The target is a cysteine-rich CPCC domain-containing protein from Streptomyces.

Target sequence: MTFMAVRGSAEDGPYRCPCCGFVTLSERGAFEICNVCFWEDDGQDEHDASDVHGGPNHDLSLRQARQNFESIGACSEYCAQFVRDPLPEEHPDRSERYGTGTLYSWP

Starting minibinder: SMSMKNIVKAVKGLGLSKKQEEELLDILIEDRLRDEVRRIQKKGPDSSPVGELEKIKYDLDSPEFKDVHEKYPEFLKRIYEFLDNLIEVLEKQ

Folding the sequences together gives this model.
């Protein structure tokens, strides 16, 4: 059984955070923390959004993190104390381009 | 950009003695934390470096690290002290 994760290099970035949708990540799948919602990007995305991976986001699925962001402005209650509003350039409609990454089989 | 969780799993998989595991974890995790601190310090004024350091402490408290707390308590004490000192320095800025 293969694990699949989205990867994206800094050369092809920046990228939208899979949780909040703002253009806050320099890479994909590199464990970068989104400053707007504090999701830690392990490469999860639409293909596994309902799964709990048990990695840096603990028992939180991406789907639950998205719901938390919609209701409290952060991926979790704990992270709510560290977030900030998106910067103007982090809005997807204000960004000239951003990457999407490539889904990759692990290993 | 390997997470601390992945480093611990990799070291535990090597079949080393407990003493050898502790020595290797000490080297790899401390080195990784220094790299993460440098990355955090490079982020601009619109980031939360205290938030990122607190997230690392939060990750270490997760159930997935319970075995690490039981097997390597002195190592983790040093890590928490390092993180707390960094947070204190950053909060004074």

Every structure here, and every gain, loss or neutral effect, is computed rather than measured.

## Position 46

The first mutant carries p.Asp46Gln, in a binder loop where aspartate touches target Arg84 and Leu87 and makes a backbone hydrogen bond to Arg84. The predicted outcome is no real change in binding. Glutamine cannot be placed reliably, so the contacts offer no explanation. The starting design remains the parent, the best design so far and the basis for the next mutant.

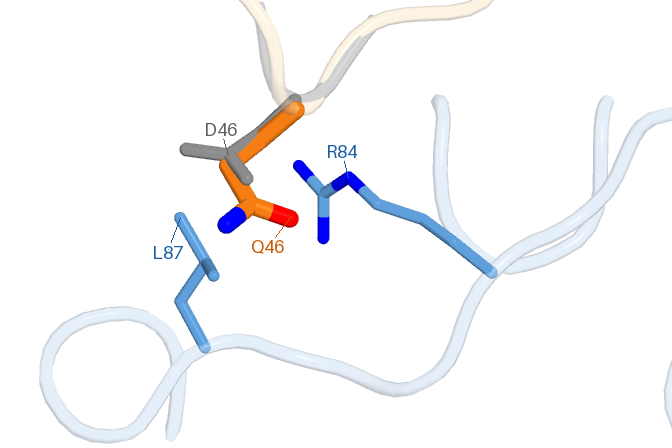
Binder p.Asp46Gln near target Arg84 and Leu87, with the old side chain gray, the new one orange and target residues blue. The close-ups each come from a single predicted structure, whose polar contacts are dashed; the text follows the consensus of the predictions, so the two can differ.

## Positions 51 and 59

Binder helix 3 receives p.Gly51Trp and p.Asp59Thr. Gly51 grazes target Phe38 and Phe82, while Asp59 hydrogen-bonds to target His58 near the target's like-charged Glu40. Basically, the pair pushes predicted binding downward. Neither new residue has a dependable placement; crowding by tryptophan and loss of the histidine bond are both plausible causes.

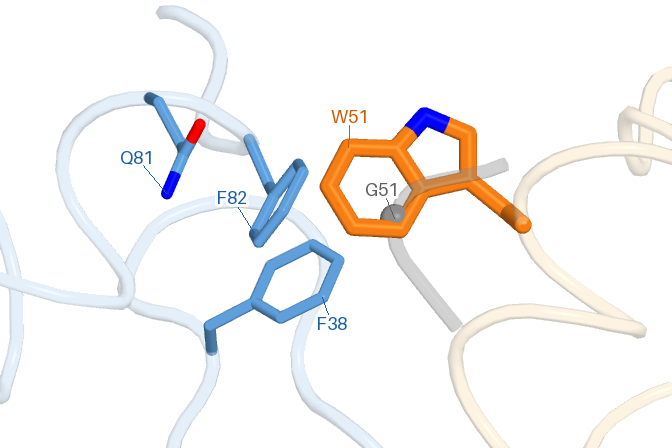
Binder p.Gly51Trp, overlaid on the parent's pose, with target Phe38, Gln81 and Phe82.

## Position 54

In helix 3, p.Glu54Asp shortens a residue that rests against target Phe82 and makes a backbone hydrogen bond to target Tyr78. This mutant is expected to bind far more tightly than the parent, and replaces it.

Asp54 keeps those contacts and adds a further hydrogen bond to Tyr78. Binder Lys55 also gains a backbone bond to that tyrosine, although binder Asp46 stops leaning on target Arg84. With the charge unchanged, the likely advantage is a shorter, less flexible side chain that seats the helix better against the aromatic rings.

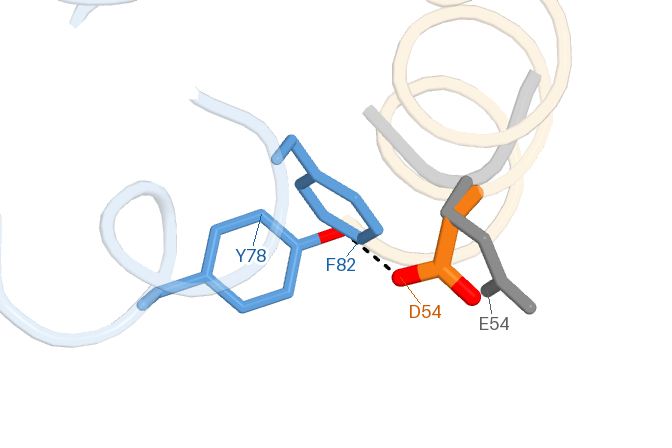
Binder p.Glu54Asp beside target Tyr78 and Phe82.

## Positions 48 and 58

This mutant combines p.Ser48Phe, at a loop residue touching target Phe38, with p.Tyr58Ser, where a helix 3 ring lies against target His58 and Tyr78. The computed outcome is a large loss of binding. The new geometry is uncertain, but serine probably cannot cover the tyrosine's surface, and phenylalanine may be too large for the loop.

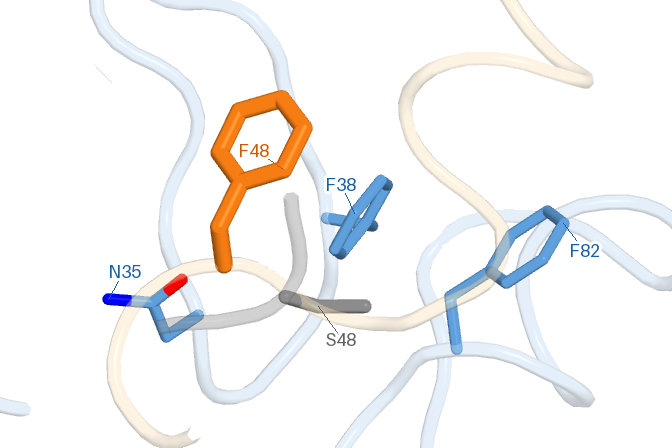
Binder p.Ser48Phe, overlaid on the parent's pose, with target Asn35, Phe38 and Phe82.

## Positions 47 and 54

Here p.Ser47Gly accompanies p.Asp54Lys. The loop serine only brushes target Asn35, whereas the aspartate engages target Tyr78 and Phe82. Together they push predicted binding sharply downward, and neither replacement settles into a clear position. A long, positive lysine plausibly disrupts the fit of the short aspartate, though added flexibility from glycine could contribute.

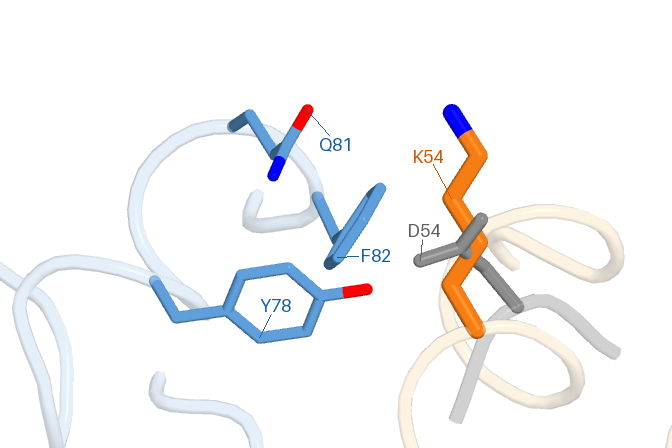
Binder p.Asp54Lys with target Tyr78, Gln81 and Phe82.

## Positions 47 and 55

The mutations are p.Ser47Gln, beside target Asn35, and p.Lys55Trp in helix 3. Lys55 forms a salt bridge with target Glu40 and backbone-mediated hydrogen bonds with target Pro56 and Tyr78. The mutant is predicted to bind far less tightly than the parent. Its contacts are unresolved, but tryptophan cannot replace the charge pairing, which probably accounts for part of the loss.

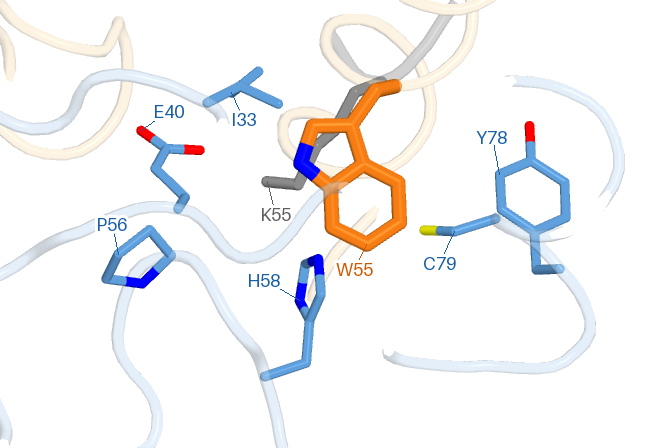
Binder p.Lys55Trp among target Ile33, Glu40, Pro56, His58, Tyr78 and Cys79.

## Position 59

On its own, p.Asp59Thr replaces the helix 3 aspartate that hydrogen-bonds to target His58. The modelled outcome is a large loss of binding, with no trustworthy position for threonine. It may fail to reach the histidine, and its branched side chain is also less suited to a helix.

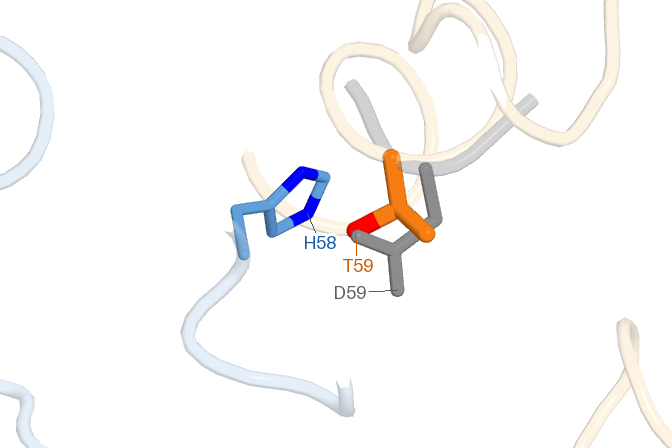
Binder p.Asp59Thr, overlaid on the parent's pose, with target His58.

## Positions 36 and 48

This mutant pairs p.Glu36Lys, at a helix 2 residue with no lasting target contact, and p.Ser48Asn, at the loop residue against target Phe38. Basically, the pair pushes predicted binding strongly upward, and both mutations join Asp54 in the parent.

Asn48 keeps the Phe38 contact and hydrogen-bonds to the backbone of target Phe82. Binder Glu52 now meets target Phe38, and binder Glu64 bonds to the backbone of target Gly55. Binder Lys55 trades its bond to target Tyr78 for contact with target Cys79. Asparagine's extra reach may anchor the loop, while Lys36, still without a steady partner, may suit the target's acidic surface. Their contributions cannot be separated.

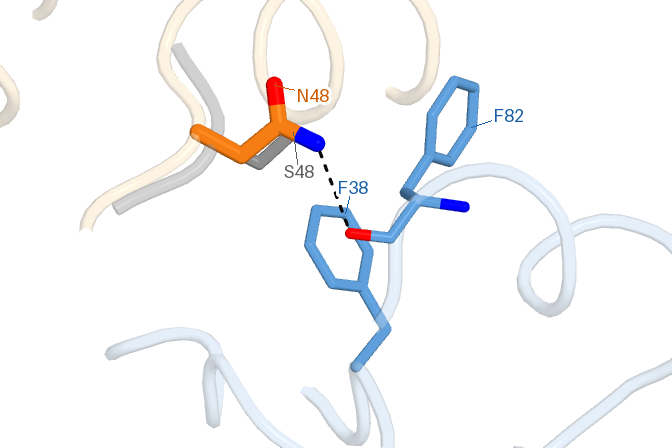
Binder p.Ser48Asn beside target Phe38 and Phe82.

## Positions 52 and 59

Helix 3 receives p.Glu52Arg and p.Asp59Asn. Glu52 lies across target Ile33 and Phe38, and Asp59 bonds to target His58 near target Glu40. This mutant is expected to bind much more weakly than the parent. With neither side chain reliably placed, the cause is unclear, but making the binder more positive does not appear sufficient.

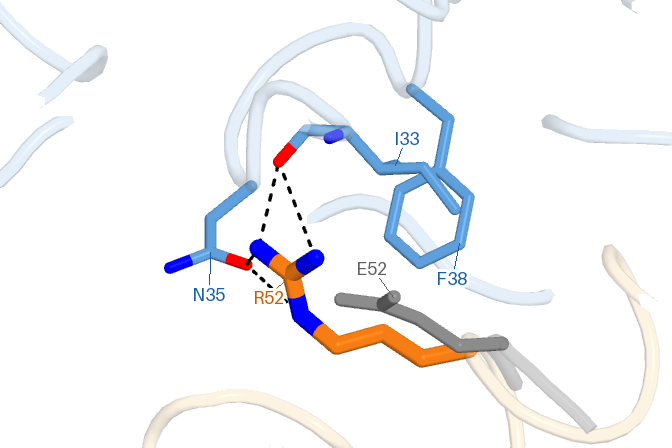
Binder p.Glu52Arg with target Ile33, Asn35 and Phe38.

## Positions 51 and 52

The neighboring mutations p.Gly51Ile and p.Glu52Ile replace the glycine skimming target Phe38 and Phe82 and the glutamate against target Ile33 and Phe38. The predicted outcome is a large loss of binding.

The binder shifts: Ile51 touches Phe82, but Ile52 finds no steady partner. Binder Arg39 reaches target Phe31 and Glu40, and binder Lys55 meets target Phe38. Meanwhile the binder loop lets go, with Asp46 losing target Arg84 and Leu87 and Asn48 losing Phe38. The branched side chains may lever the binder out of its seat.

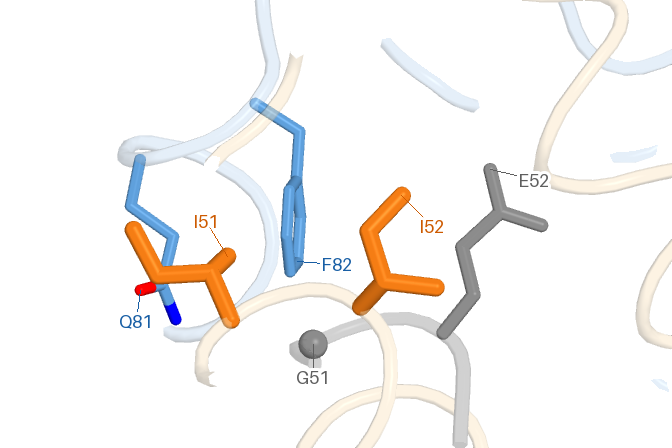
Binder p.Gly51Ile and p.Glu52Ile near target Gln81 and Phe82, with the parent overlaid on the new pose.

## Position 41

In helix 2, p.Gln41Leu changes a residue with no persistent target contact. Basically, it pushes predicted binding nowhere, and the parent stays. Leucine finds no steady partner either. Binder Lys55 swaps target Cys79 for a backbone bond to target Tyr78, and binder Glu64 releases target Gly55, suggesting that these contacts can vary at little cost.

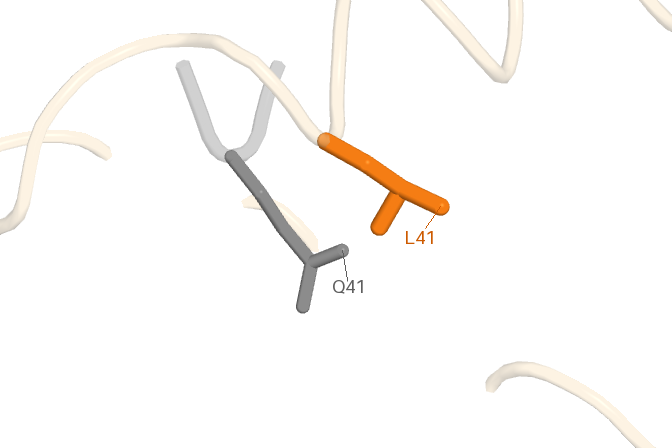
Binder p.Gln41Leu, with no target residue close enough to draw.

## Positions 46 and 58

This mutant carries p.Asp46Ala, facing target Arg84 and Leu87, and p.Tyr58Phe, facing target His58 and Tyr78. By prediction, it should bind far less tightly than the parent.

Ala46 retains the backbone bond to Arg84 but loses Leu87, and Phe58 retains Tyr78 but loses His58. Binder Lys43 gains a salt bridge with target Glu32, while binder Glu64 loses target Gly55. Both trimmed side chains give up contact, so either could be responsible.

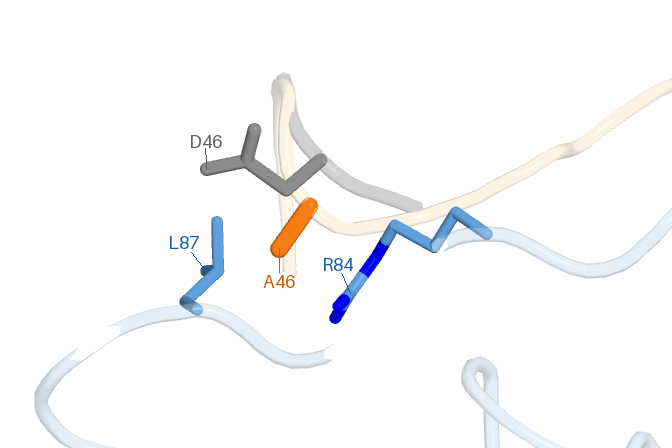
Binder p.Asp46Ala beside target Arg84 and Leu87.

## Position 59 again

With p.Asp59Lys, the charge reverses at the residue that bonds to target His58 and sits near acidic target Glu40. The computed outcome is a large loss of binding.

Lys59 does form a salt bridge with Glu40 and touches target Pro56, but the histidine bond disappears. Binder Lys55 leaves target Pro56 and Cys79 for the backbone of target Phe38, and binder Glu64 loses target Gly55. As with threonine, the result suggests that aspartate's fit at His58 outweighs any repulsion from Glu40.

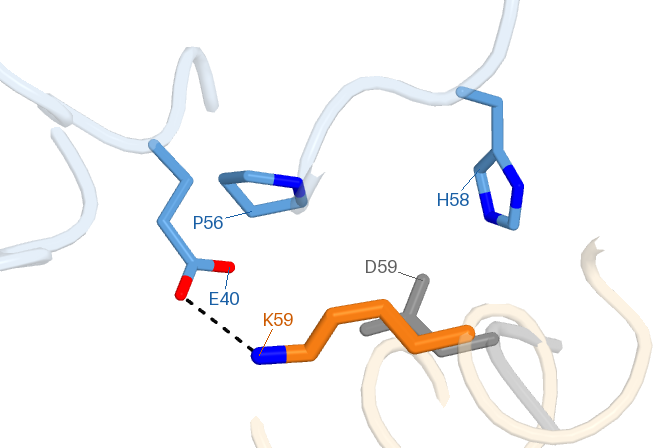
Binder p.Asp59Lys with target Glu40, Pro56 and His58.

## Position 51

The single mutation p.Gly51Leu adds a side chain where helix 3 just skims target Phe38 and Phe82. It drives predicted binding steeply downward, and leucine has no well-defined placement. Alongside the tryptophan and isoleucine mutants, this suggests too little room for bulk, however attractive the aromatic surface looks for a hydrophobic residue.

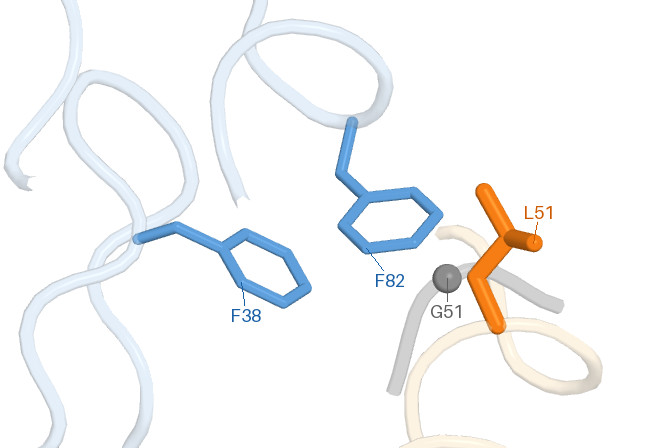
Binder p.Gly51Leu facing target Phe38 and Phe82.

## Position 52

The mutation p.Glu52Asp shortens the side chain spanning target Ile33 and Phe38. This mutant is expected to bind less tightly than the parent. Asp52 reaches only Ile33. Binder Lys43 and Ser62 gain contacts with target Asn35 and His58, respectively, while binder Glu64 loses target Gly55. Glutamate's extra methylene probably matters for covering Phe38.

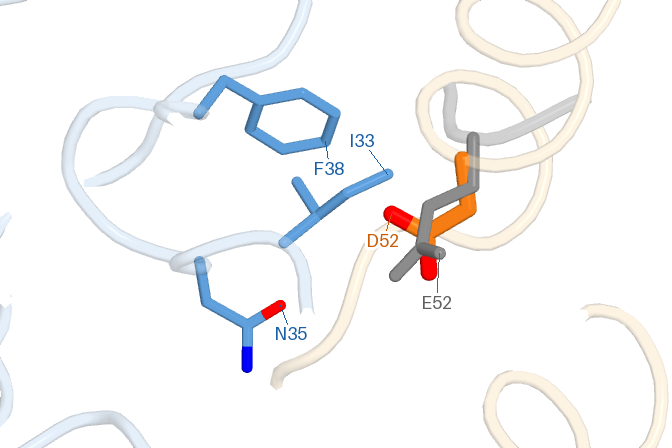
Binder p.Glu52Asp with target Ile33, Asn35 and Phe38.

## Position 5

In helix 1, p.Lys5Ala removes a lysine that has no stable contact with the target. The predicted outcome is a large gain in binding, and this mutant becomes the parent. Ala5 lightly brushes target Gly55, and binder Asp59 now rests against target Pro56. These small changes hardly explain the size of the gain; alanine may stabilize the helix or allow a closer approach.

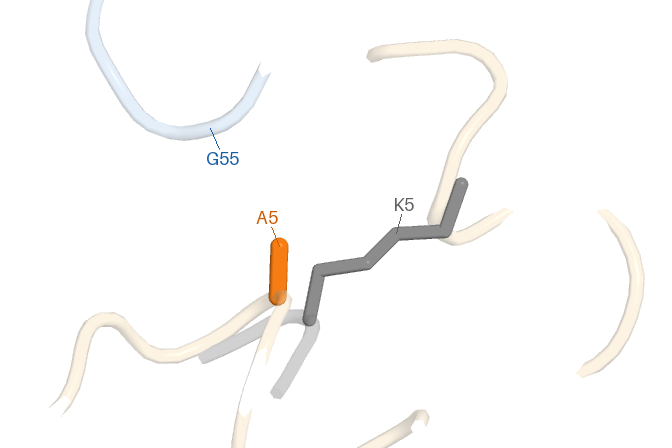
Binder p.Lys5Ala near target Gly55, with the previous binder overlaid on the new pose.

## Positions 3 and 54

Here p.Ser3Asn alters a loop residue touching target Phe31, and p.Asp54Tyr alters the partner of target Tyr78 and Phe82. Basically, the pair pushes modelled binding downward. Both replacements keep those contacts, while binder Asp59 leans on target His58 instead of Pro56. The contacts give no clear cause, although the result fits a preference for a compact residue at binder position 54.

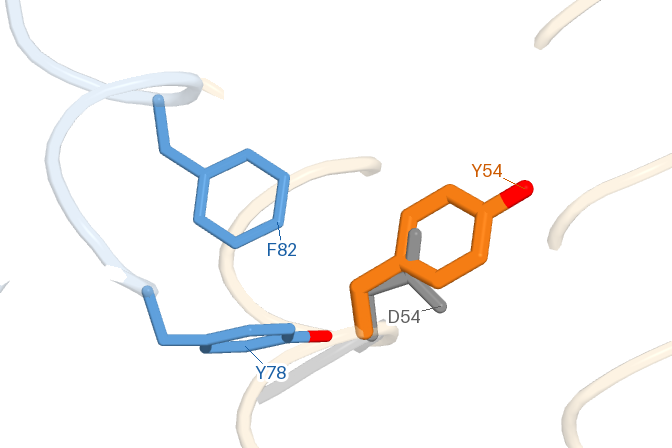
Binder p.Asp54Tyr beside target Tyr78 and Phe82.

## Position 47

The mutation p.Ser47Ala removes the hydroxyl from the loop serine that grazes target Asn35. This mutant is predicted to bind about as well as the parent, which is retained. Alanine makes the same glancing contact, so the hydroxyl appears dispensable.

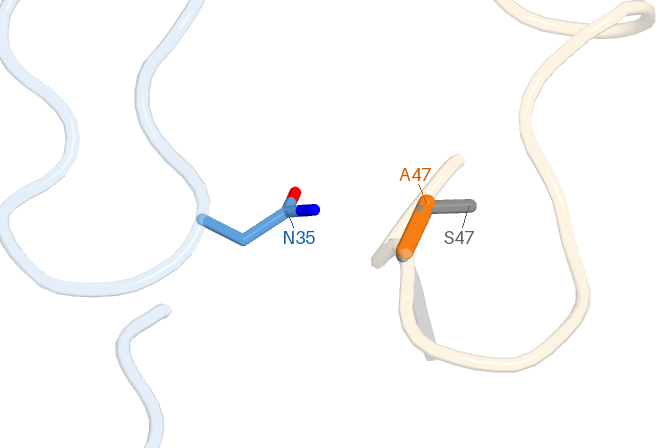
Binder p.Ser47Ala near target Asn35.

## Position 47 again

At the same serine beside target Asn35, p.Ser47Gln introduces a longer polar side chain. The computed outcome is a loss of binding. Gln47 hydrogen-bonds to Asn35, but binder Asn48 comes away from target Phe38. The new bond probably costs the loop a more useful fit next door.

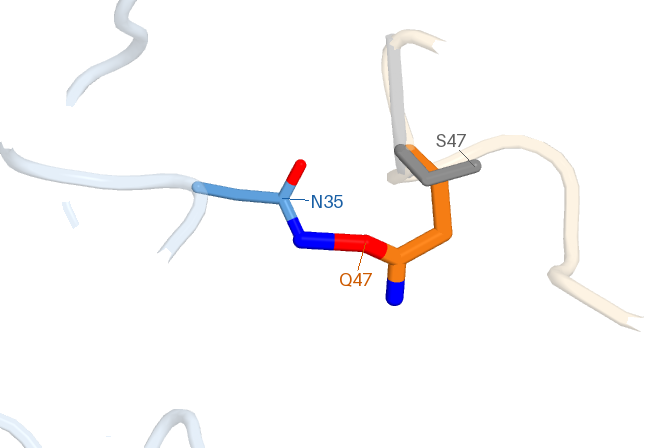
Binder p.Ser47Gln near target Asn35.

## The resulting design

The best design carries p.Lys5Ala, p.Glu36Lys, p.Ser48Asn and p.Glu54Asp. It is predicted to bind far better than the start, with a confidently modelled interface.

Final sequence: SMSMANIVKAVKGLGLSKKQEEELLDILIEDRLRDKVRRIQKKGPDSNPVGELDKIKYDLDSPEFKDVHEKYPEFLKRIYEFLDNLIEVLEKQ

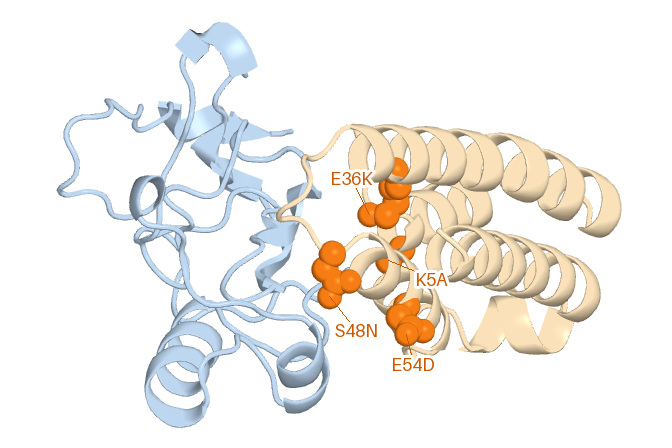
The final complex, with the target pale blue, the binder pale orange and side chains that differ from the start as orange spheres.

## What the target wants

The predictions favor an interface built on binder helix 3, with closely matched side-chain lengths. Position 54 suits a short aspartate against target Tyr78 and Phe82, whereas position 52 suits the longer glutamate across target Ile33 and Phe38. Binder Asp59 is favored for its bond to target His58, despite the nearby negative charge. Binder Lys55, paired with target Glu40, and binder Tyr58, against target His58 and Tyr78, also look worth keeping, though both are changed only in double mutants.

In the preceding binder loop, the favored arrangement has Asn48 bridging target Phe38 and the Phe82 backbone, and Asp46 against target Arg84 and Leu87, with glutamine tolerated there. A small serine or alanine suits position 47, and alanine is preferred to lysine at position 5. In the final model, binder Lys36 and Arg39 form salt bridges with target Glu40 and Glu27, respectively, although neither is tested alone.

The predictions argue against bulk in place of binder Gly51, charge reversal at binder Asp59, and any added hydrogen bond or salt bridge that unseats the loop or helix 3.